How can a small helical protein hold on to a surface that mixes exposed tyrosines and other greasy side chains with amides, charges and strand backbone? Nonpolar groups gain from being covered, while polar ones need a partner to replace the water they lose. That is the problem on the phenylalanine--tRNA ligase beta subunit from Weeksellaceae. All structures here are modeled, so every effect on binding is a prediction rather than a measurement.

Target sequence: MQRSNLNWRSSYVLEMPLKFKDIPKFNKIRRDLALLIDKNINYQDLYQTAKKNKSPFIKDINLFDVYEGKNLPEGKKSYAMSFELLNEEKTLEEKEISEVMDSLIKAFQKEYNAELRS

Starting binder, a 74-residue minibinder: MKKLSKEELIMLKAMLDNFDKYDFEYRERIDRMKEEDGGSEESEDIQEAYKILRFRYQMENFLLKILDEQEELQ

Co-folded model of the target and the binder:
């Protein structure tokens, strides 16, 4: 319905099905990680590591930026990953969010010698 | 969500393998472009190459999500 068709500007289409687009207490929470990793590490490996985390709260995983530049140690790159978190029964507390993110960070550090930049 | 056939799943995995296979090579190409351009990251060609690189990651991420959903359907 709200496909990113350029003809969709300010369509007042709120009669959208069931109005799930604005679910106040089911809003996803986004947290980003900037990981410093070896250039030969594949995104698929990071993605699978995050999926194996088994947290029921991780609903979406994205890679939204890549940086390889003069500000990084040789042989390294930086991946900016985002994680969308949701508990379908209540709003996540900051402690729960931190536990999920810490678990992800520890897994990336253990499996890929990743370093956190944010 | 549509359940893919076994053959379609094999093709999906092959597409994902292609992203991994050429990821390092594509990034090394960008590094070589920067070296040839005197280390300038402001070149329009280099910036366009980065746009393509980010698009490749977006597509890879999308395919990974499709694969995950299919494995749950199987």
């Amino acid at each position: 319905m709200q496909r990113s068709n350029l003809n969709w500007r300010s369509s007042y289409v709120l009669e959208m099905p069931l109005k799930f687009k604005d679910i106040p207490k089911f809003n996803k929470i986004r947290r980003d990680l900037a990981l410093l990793i070896d250039k030969n590490i594949n995104y698929q490996d990071l993605y699978q590591t995050a999926k194996k985390n088994k947290s029921p709260f991780i609903k979406d995983i994205n890679l939204f930026d890549v940086y390889e530049g003069k500000n990084l140690p040789e042989g390294k790159k930086s991946y900016a990953m985002s994680f969308e978190l949701l508990n379908e029964e209540k709003t996540l507390e900051e402690k729960e969010i931190s536990e999920v993110m810490d678990s992800l960070i520890k897994a990336f550090q253990k499996e890929y010698n990743a370093e956190l930049r944010s | 969500m549509k359940k893919l056939s076994k053959e379609e799943l094999i093709m999906l995995k092959a597409m994902l393998d292609n992203f991994d296979k050429y990821d390092f090579e594509y990034r090394e190409r960008i590094d070589r472009m920067k070296e040839e351009d005197g280390g300038s990251e402001e070149s329009e060609d280099i910036q366009e190459a980065y746009k393509i690189l980010r698009f490749r990651y977006q597509m890879e991420n999308f395919l990974l999500k499709i694969l995950d959903e299919q494995e749950e359907l199987q």

Each step alters the reference, the best design so far. Residues belong to the binder unless marked as the target's.

What is the call on D68Y: keep, cut or indifferent? D68, in helix 2, touches and hydrogen-bonds to target Y47 and forms a salt bridge with target K51.

Keep; predicted binding improves, and this becomes the reference. The tyrosine lies against target Y47, Q48 and K51. This patch of target helix may suit an uncharged contact better than an acid, even at the cost of a salt bridge.

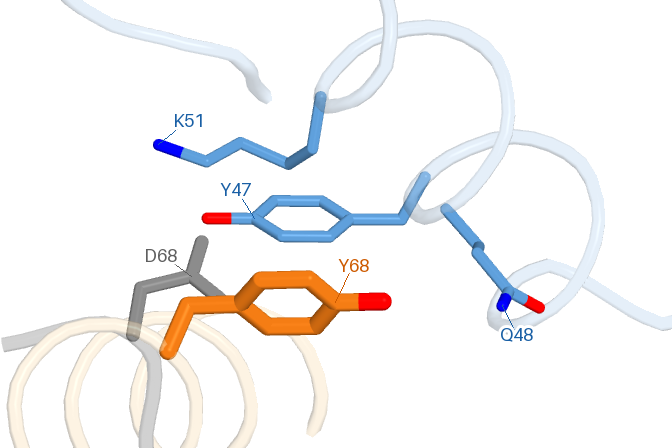
D68Y beside target Y47, Q48 and K51, with the old side chain gray, the new one orange and target residues blue. Only one of the repeated predictions is pictured each time, with dashes for its possible hydrogen bonds; the text goes by what most predictions agree on, which may be fewer bonds.

In which direction does E60N push binding? E60, in helix 2, rests against target Y43 and Q44 and hydrogen-bonds to the latter.

Downward, in the prediction, so E60 stays. Asparagine still bonds to target Q44 but loses target Y43, probably because it is a carbon shorter.

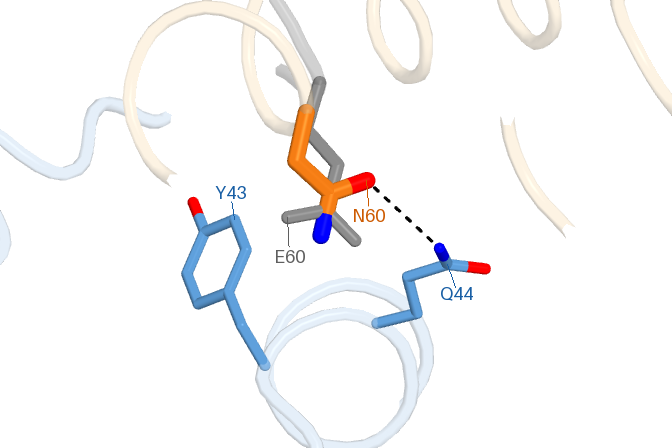
E60N with target Y43 and Q44.

Does a variant with G38E, N61W, L64T and K65F show enhanced affinity over the reference? Loop residue G38 has no lasting contact. In helix 2, N61 hydrogen-bonds to target Y43, N62 and the I61 backbone; L64 sits against target Y43, Q44 and Y47; and K65 bonds to target D60 and N62.

No, predicted affinity is greatly diminished, and no reliable placement emerges. Bulky rings replacing polar partners of the target strand are plausible culprits, though no single change can be blamed.

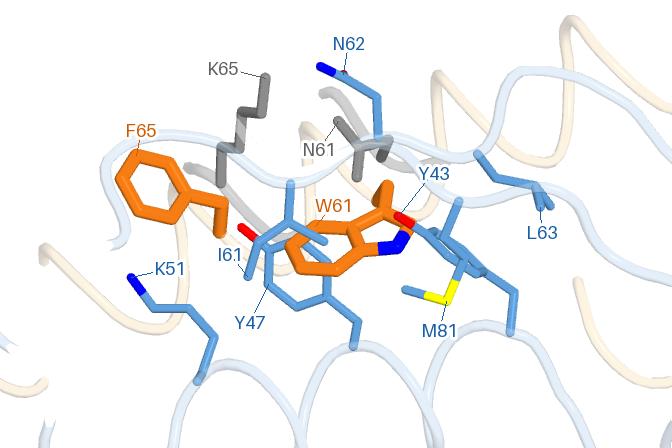
N61W and K65F overlaid on the earlier pose, near target Y43, Y47, I61, N62 and L63.

Do L16S, Y57W, N61I and Y68I disrupt association with the target? L16, in helix 1, contacts target Q44. Y57, in helix 2, covers target L63, V66 and Y79, hydrogen-bonding to the last. N61 and Y68 sit as described above.

Yes, modeled association is severely disrupted, leaving the binder's position uncertain. Losing the tyrosine hydroxyl at 57 and the amide at 61 may contribute, but the effects cannot be separated.

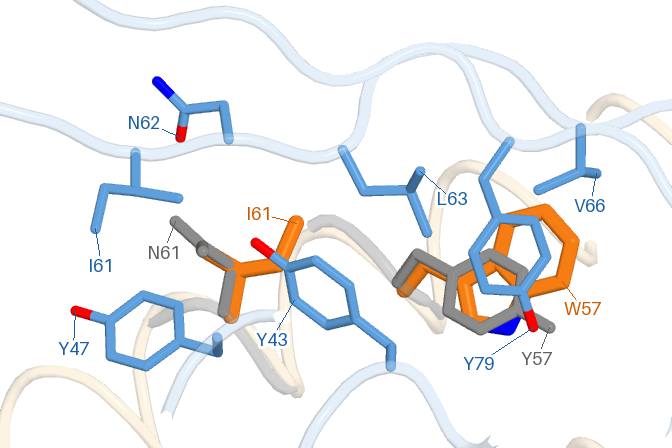
Y57W and N61I overlaid on the earlier pose, near target Y43, N62, L63, V66 and Y79.

Does the binder bind better with L64V? L64 meets target Y43, Q44 and Y47.

Yes, better by prediction, giving a new reference. Valine keeps the same neighbors, while D17 gains a hydrogen bond to target Q44, L16 loses one, and F24 reaches target K39 and N40. The smaller nonpolar side chain may let the helices settle more comfortably.

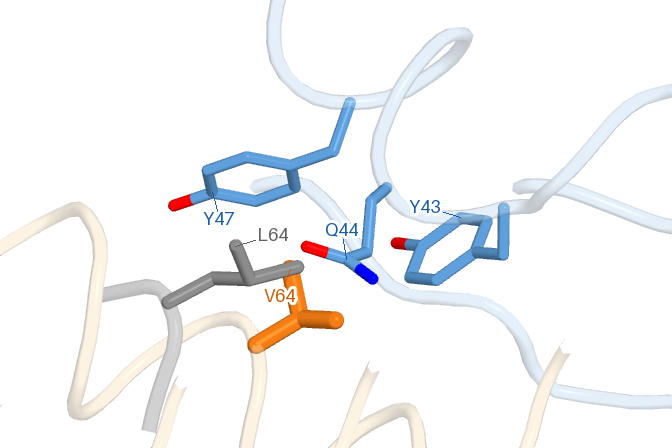
L64V against target Y43, Q44 and Y47.

Keep, cut or indifferent for D17E with N61K? D17, in helix 1, bonds to target Q44; N61 now bonds to target N62 and the L63 backbone.

Cut; predicted binding worsens sharply, with no dependable docking. A long, charged lysine probably cannot reproduce a short amide's bonds to the strand, although D17E may share the blame.

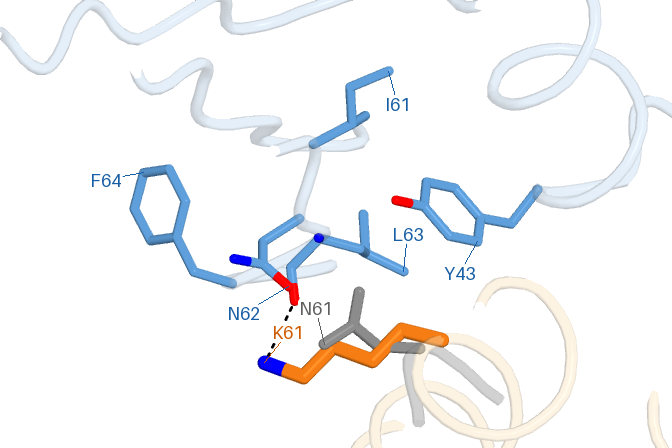
N61K near target Y43, I61, N62, L63 and F64.

Which way do E41Q, V64N, L67A and E69I push binding? Loop residue E41 touches target G69 and K70, bonding to the K70 backbone. In helix 2, V64 meets the target tyrosines, L67 grazes target Q44, and E69 lies near the like-charged target D60.

Steeply downward in the model, which finds no convincing arrangement. A polar amide at the greasy contact of position 64 is one possible cause among these changes.

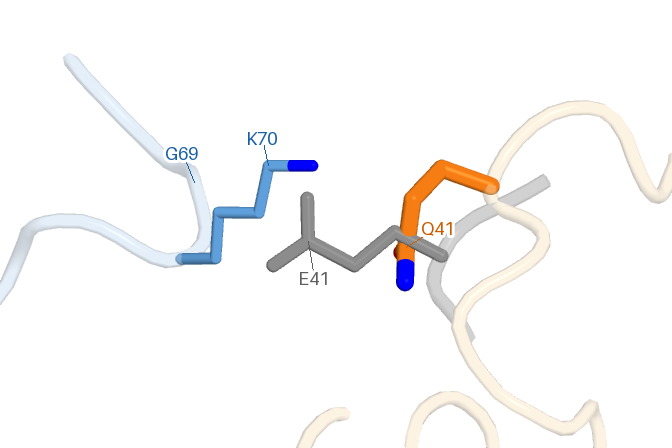
E41Q overlaid on the earlier pose, beside target G69 and K70.

Does E28F enhance affinity over the reference? E28, in helix 1, forms a salt bridge with target K39.

No, predicted affinity is much diminished. Phenylalanine finds no stable partner, and D17, D20 and D23 also lose polar bonds to the target. The charge pair probably helps position helix 1 in this pose.

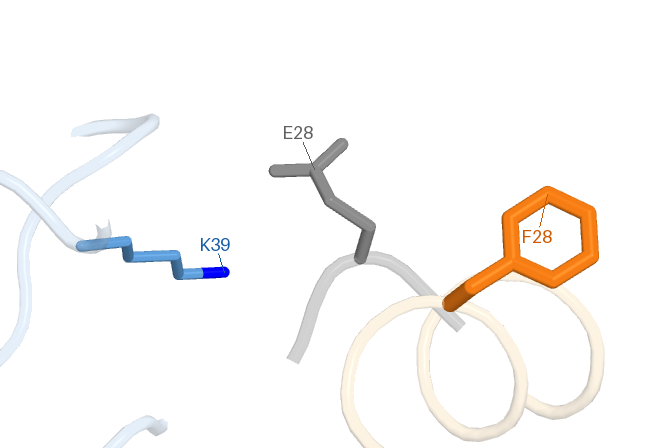
E28F with target K39.

Does E71L disrupt association? E71, near the end of helix 2, has no lasting target contact.

No, predicted association is promoted, and this becomes the reference. Leucine makes no steady contact either. Y68 leaves target Q44 and E69 moves away from the like-charged target D60, but the contacts offer no clear explanation.

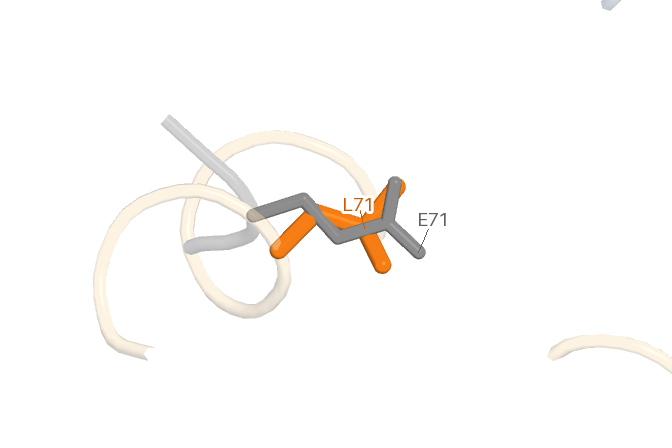
E71L, with no target residue close enough to draw.

Is binding better with D17N, D20E, F24W and E41K? In helix 1, D17 and D20 bond to target Q44, D20 also touches target N42, and F24 rests on target K39 and N40. E41 holds the target's K70 backbone.

No, it is predicted to be worse, so the reference stands. N17 keeps its bond and E20 adds more, but W24 loses target N40, K41 loses contact, and the salt bridges of D23 and E28 vanish. The added hydrogen bonds apparently fail to offset the losses.

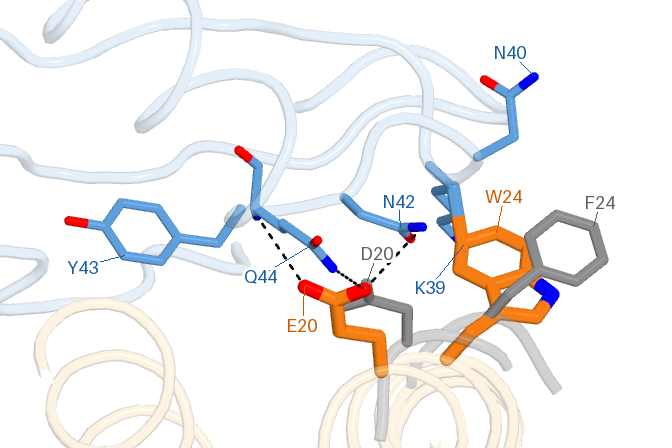
D20E and F24W among target K39, N40, N42, Y43 and Q44.

What is the call on E41D, R54K, E60K and E72D? E41 meets target G69 and K70. In helix 2, R54 bonds to target D65 and the V66 backbone, E60 touches target Y43, and E72 pairs with target K51.

Cut; computed binding worsens greatly. D41 loses contact and the other replacements only brush the target. Preserving charge at 41, 54 and 72 does not preserve their bonds, perhaps because reach and shape matter too.

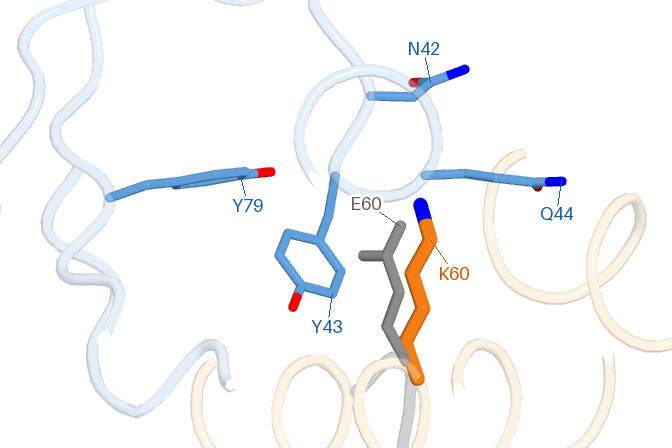
E60K near target N42, Y43, Q44 and Y79.

In which direction do S43H and V64L push binding? Loop residue S43 makes no regular contact; V64 sits against target Y43, Q44 and Y47.

Downward, by prediction, and both are dropped. H43 stays clear of the target. Leucine keeps valine's neighbors, but D17 loses target Q44 and F24 loses target N40, reversing gains that came with L64V. The extra bulk is the likelier cause.

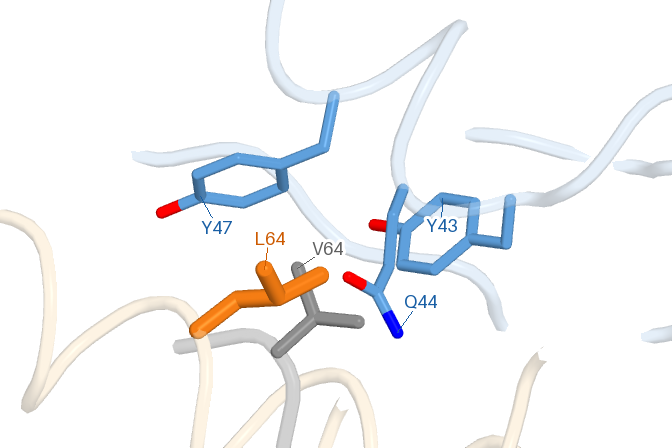
V64L with target Y43, Q44 and Y47.

Does L53F with V64L enhance affinity? L53, in helix 2, touches target E68, while V64 sits as before.

No, modeled affinity is diminished. F53 loses contact, and D17 and D20 lose their bonds to target Q44. This again suggests that valine fits position 64 better, though L53F may also cost something.

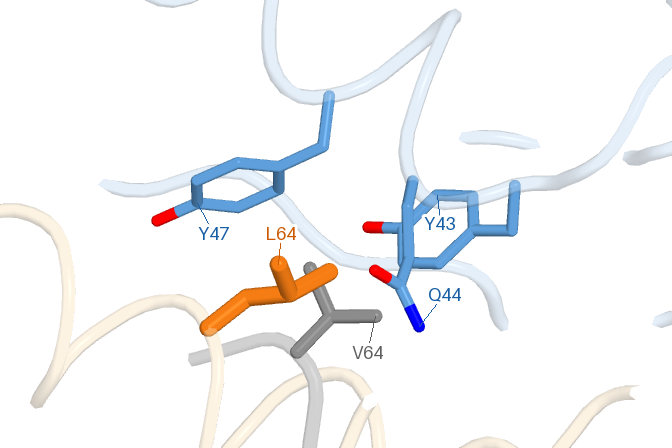
V64L beside target Y43, Q44 and Y47.

Do S43H and Y68A disrupt association? S43 has no stable partner, and Y68 lies on target Y47 and Q48.

No, predicted association is promoted, and both enter the reference. H43 remains out of contact, and A68 touches only target Y47. The binder shifts: D20 trades target Q44 for K77 and Y79, and F24 leaves target K39. Removing the ring may allow this repositioning, though a role for H43 is not excluded.

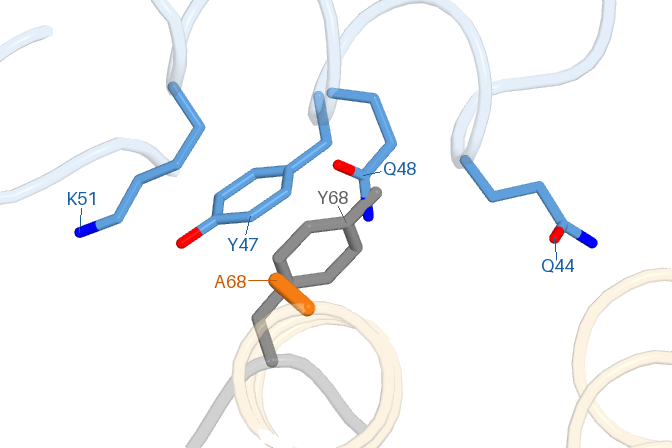
Y68A with target Q44, Y47, Q48 and K51.

Does the binder bind better with K13S? K13, in helix 1, only skims target Q44.

No, far worse in the prediction, so K13 stays. Serine makes no lasting contact and the binder shifts again, with L16 losing target Q44 and D17 losing target N42 and Q44. The lysine's own faint contact does not explain so large a fall.

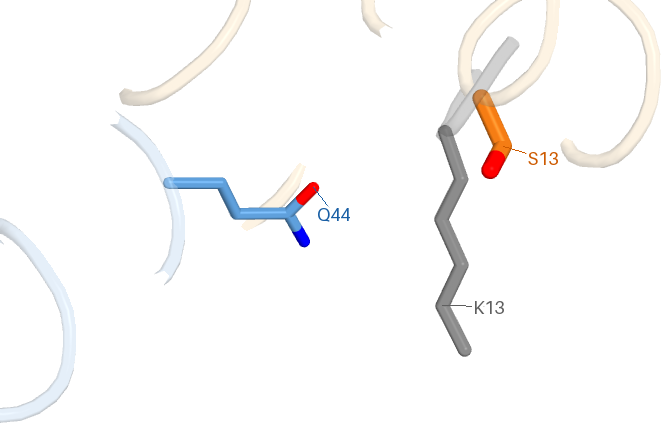
K13S near target Q44.

Keep, cut or indifferent for F24L, D31S, Y57F and N61A? F24 now nestles among target V66, Y67, E68, K77 and Y79, and D31, also in helix 1, grazes target Y67. Y57 bonds to target D65 and the V66 backbone, and N61 to the target's L63 backbone.

Cut; predicted binding worsens greatly. L24 retains only target V66 and K77, S31 loses contact, and F57 and A61 lack the groups that made those hydrogen bonds. Reduced coverage and lost strand bonds probably combine.

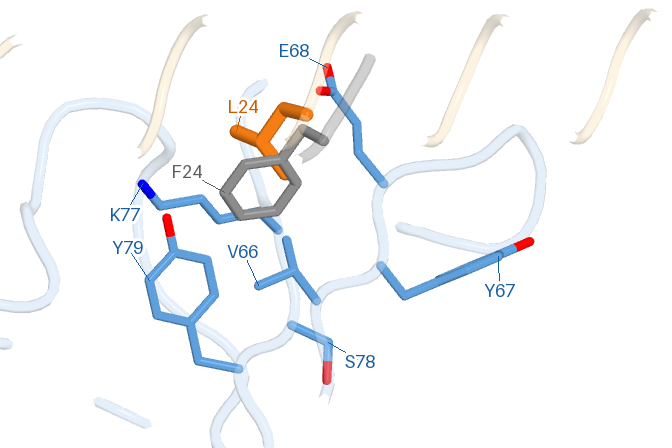
F24L among target V66, Y67, E68, K77, S78 and Y79.

Which way do L16I, D23N, E60Q and L71A push binding? In helix 1, L16 touches target Q44 and D23 touches target V66. E60 lightly meets target Y43 and L63, and L71 skims target Q48.

Upward, in the prediction, and all are retained. Q60 settles against target L63 and V64 regains target Y43, while I16, N23 and A71 make only glancing contacts and D20 loses its salt bridge to target K77. Removing acids beside greasy target residues may help, but no change is tested alone.

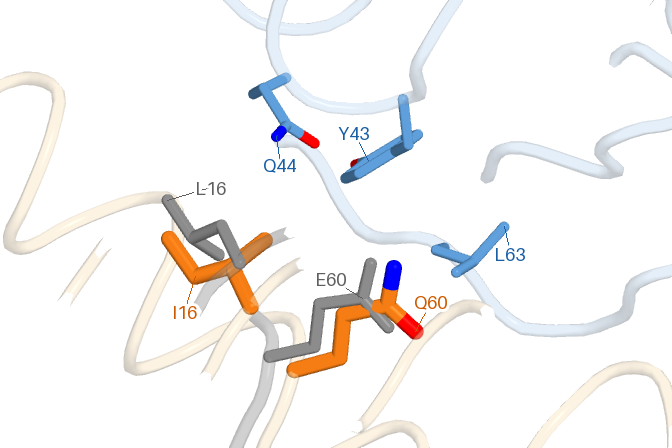
E60Q and L16I with target Y43, Q44 and L63.

This last variant is the best overall, with a confidently modeled interface and far better predicted binding than the start. It carries L16I, D23N, S43H, E60Q, L64V, D68A and E71A.

Final binder: MKKLSKEELIMLKAMIDNFDKYNFEYRERIDRMKEEDGGSEEHEDIQEAYKILRFRYQMQNFLVKILAEQAELQ

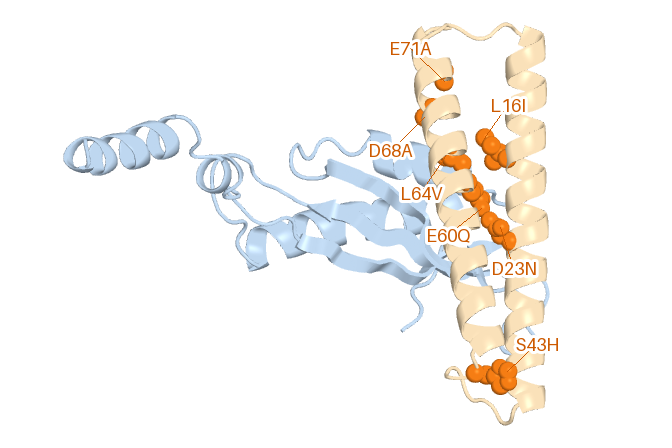
The final complex, with the target pale blue, the binder pale orange and side chains that differ from the start as orange spheres.

What does this target want from a binder? Against its helix bearing Y43, Q44 and Y47, the predictions favor compact nonpolar side chains: valine at binder position 64 and, in the final pose, alanine at 68. Along its strand they favor hydrogen-bonding partners: Y57 for target D65 and the V66 backbone, N61 for the target L63 backbone, and K65 for target D60, N62 and the I61 backbone. Position 60 seems to need the reach of glutamate or glutamine.

From helix 1, the favored design places the F24 ring among target V66, Y67, E68, K77 and Y79. Around it, D20 bonds to target Y79, R27 pairs with target D65, and E35 pairs with target K70.

The predictions argue against leucine at 64, asparagine at 60, an acid at 68, phenylalanine at 28 and serine at 13. Every variant replacing Y57 or N61 also fares far worse, although always alongside other changes, so preserving that pair is the cautious choice.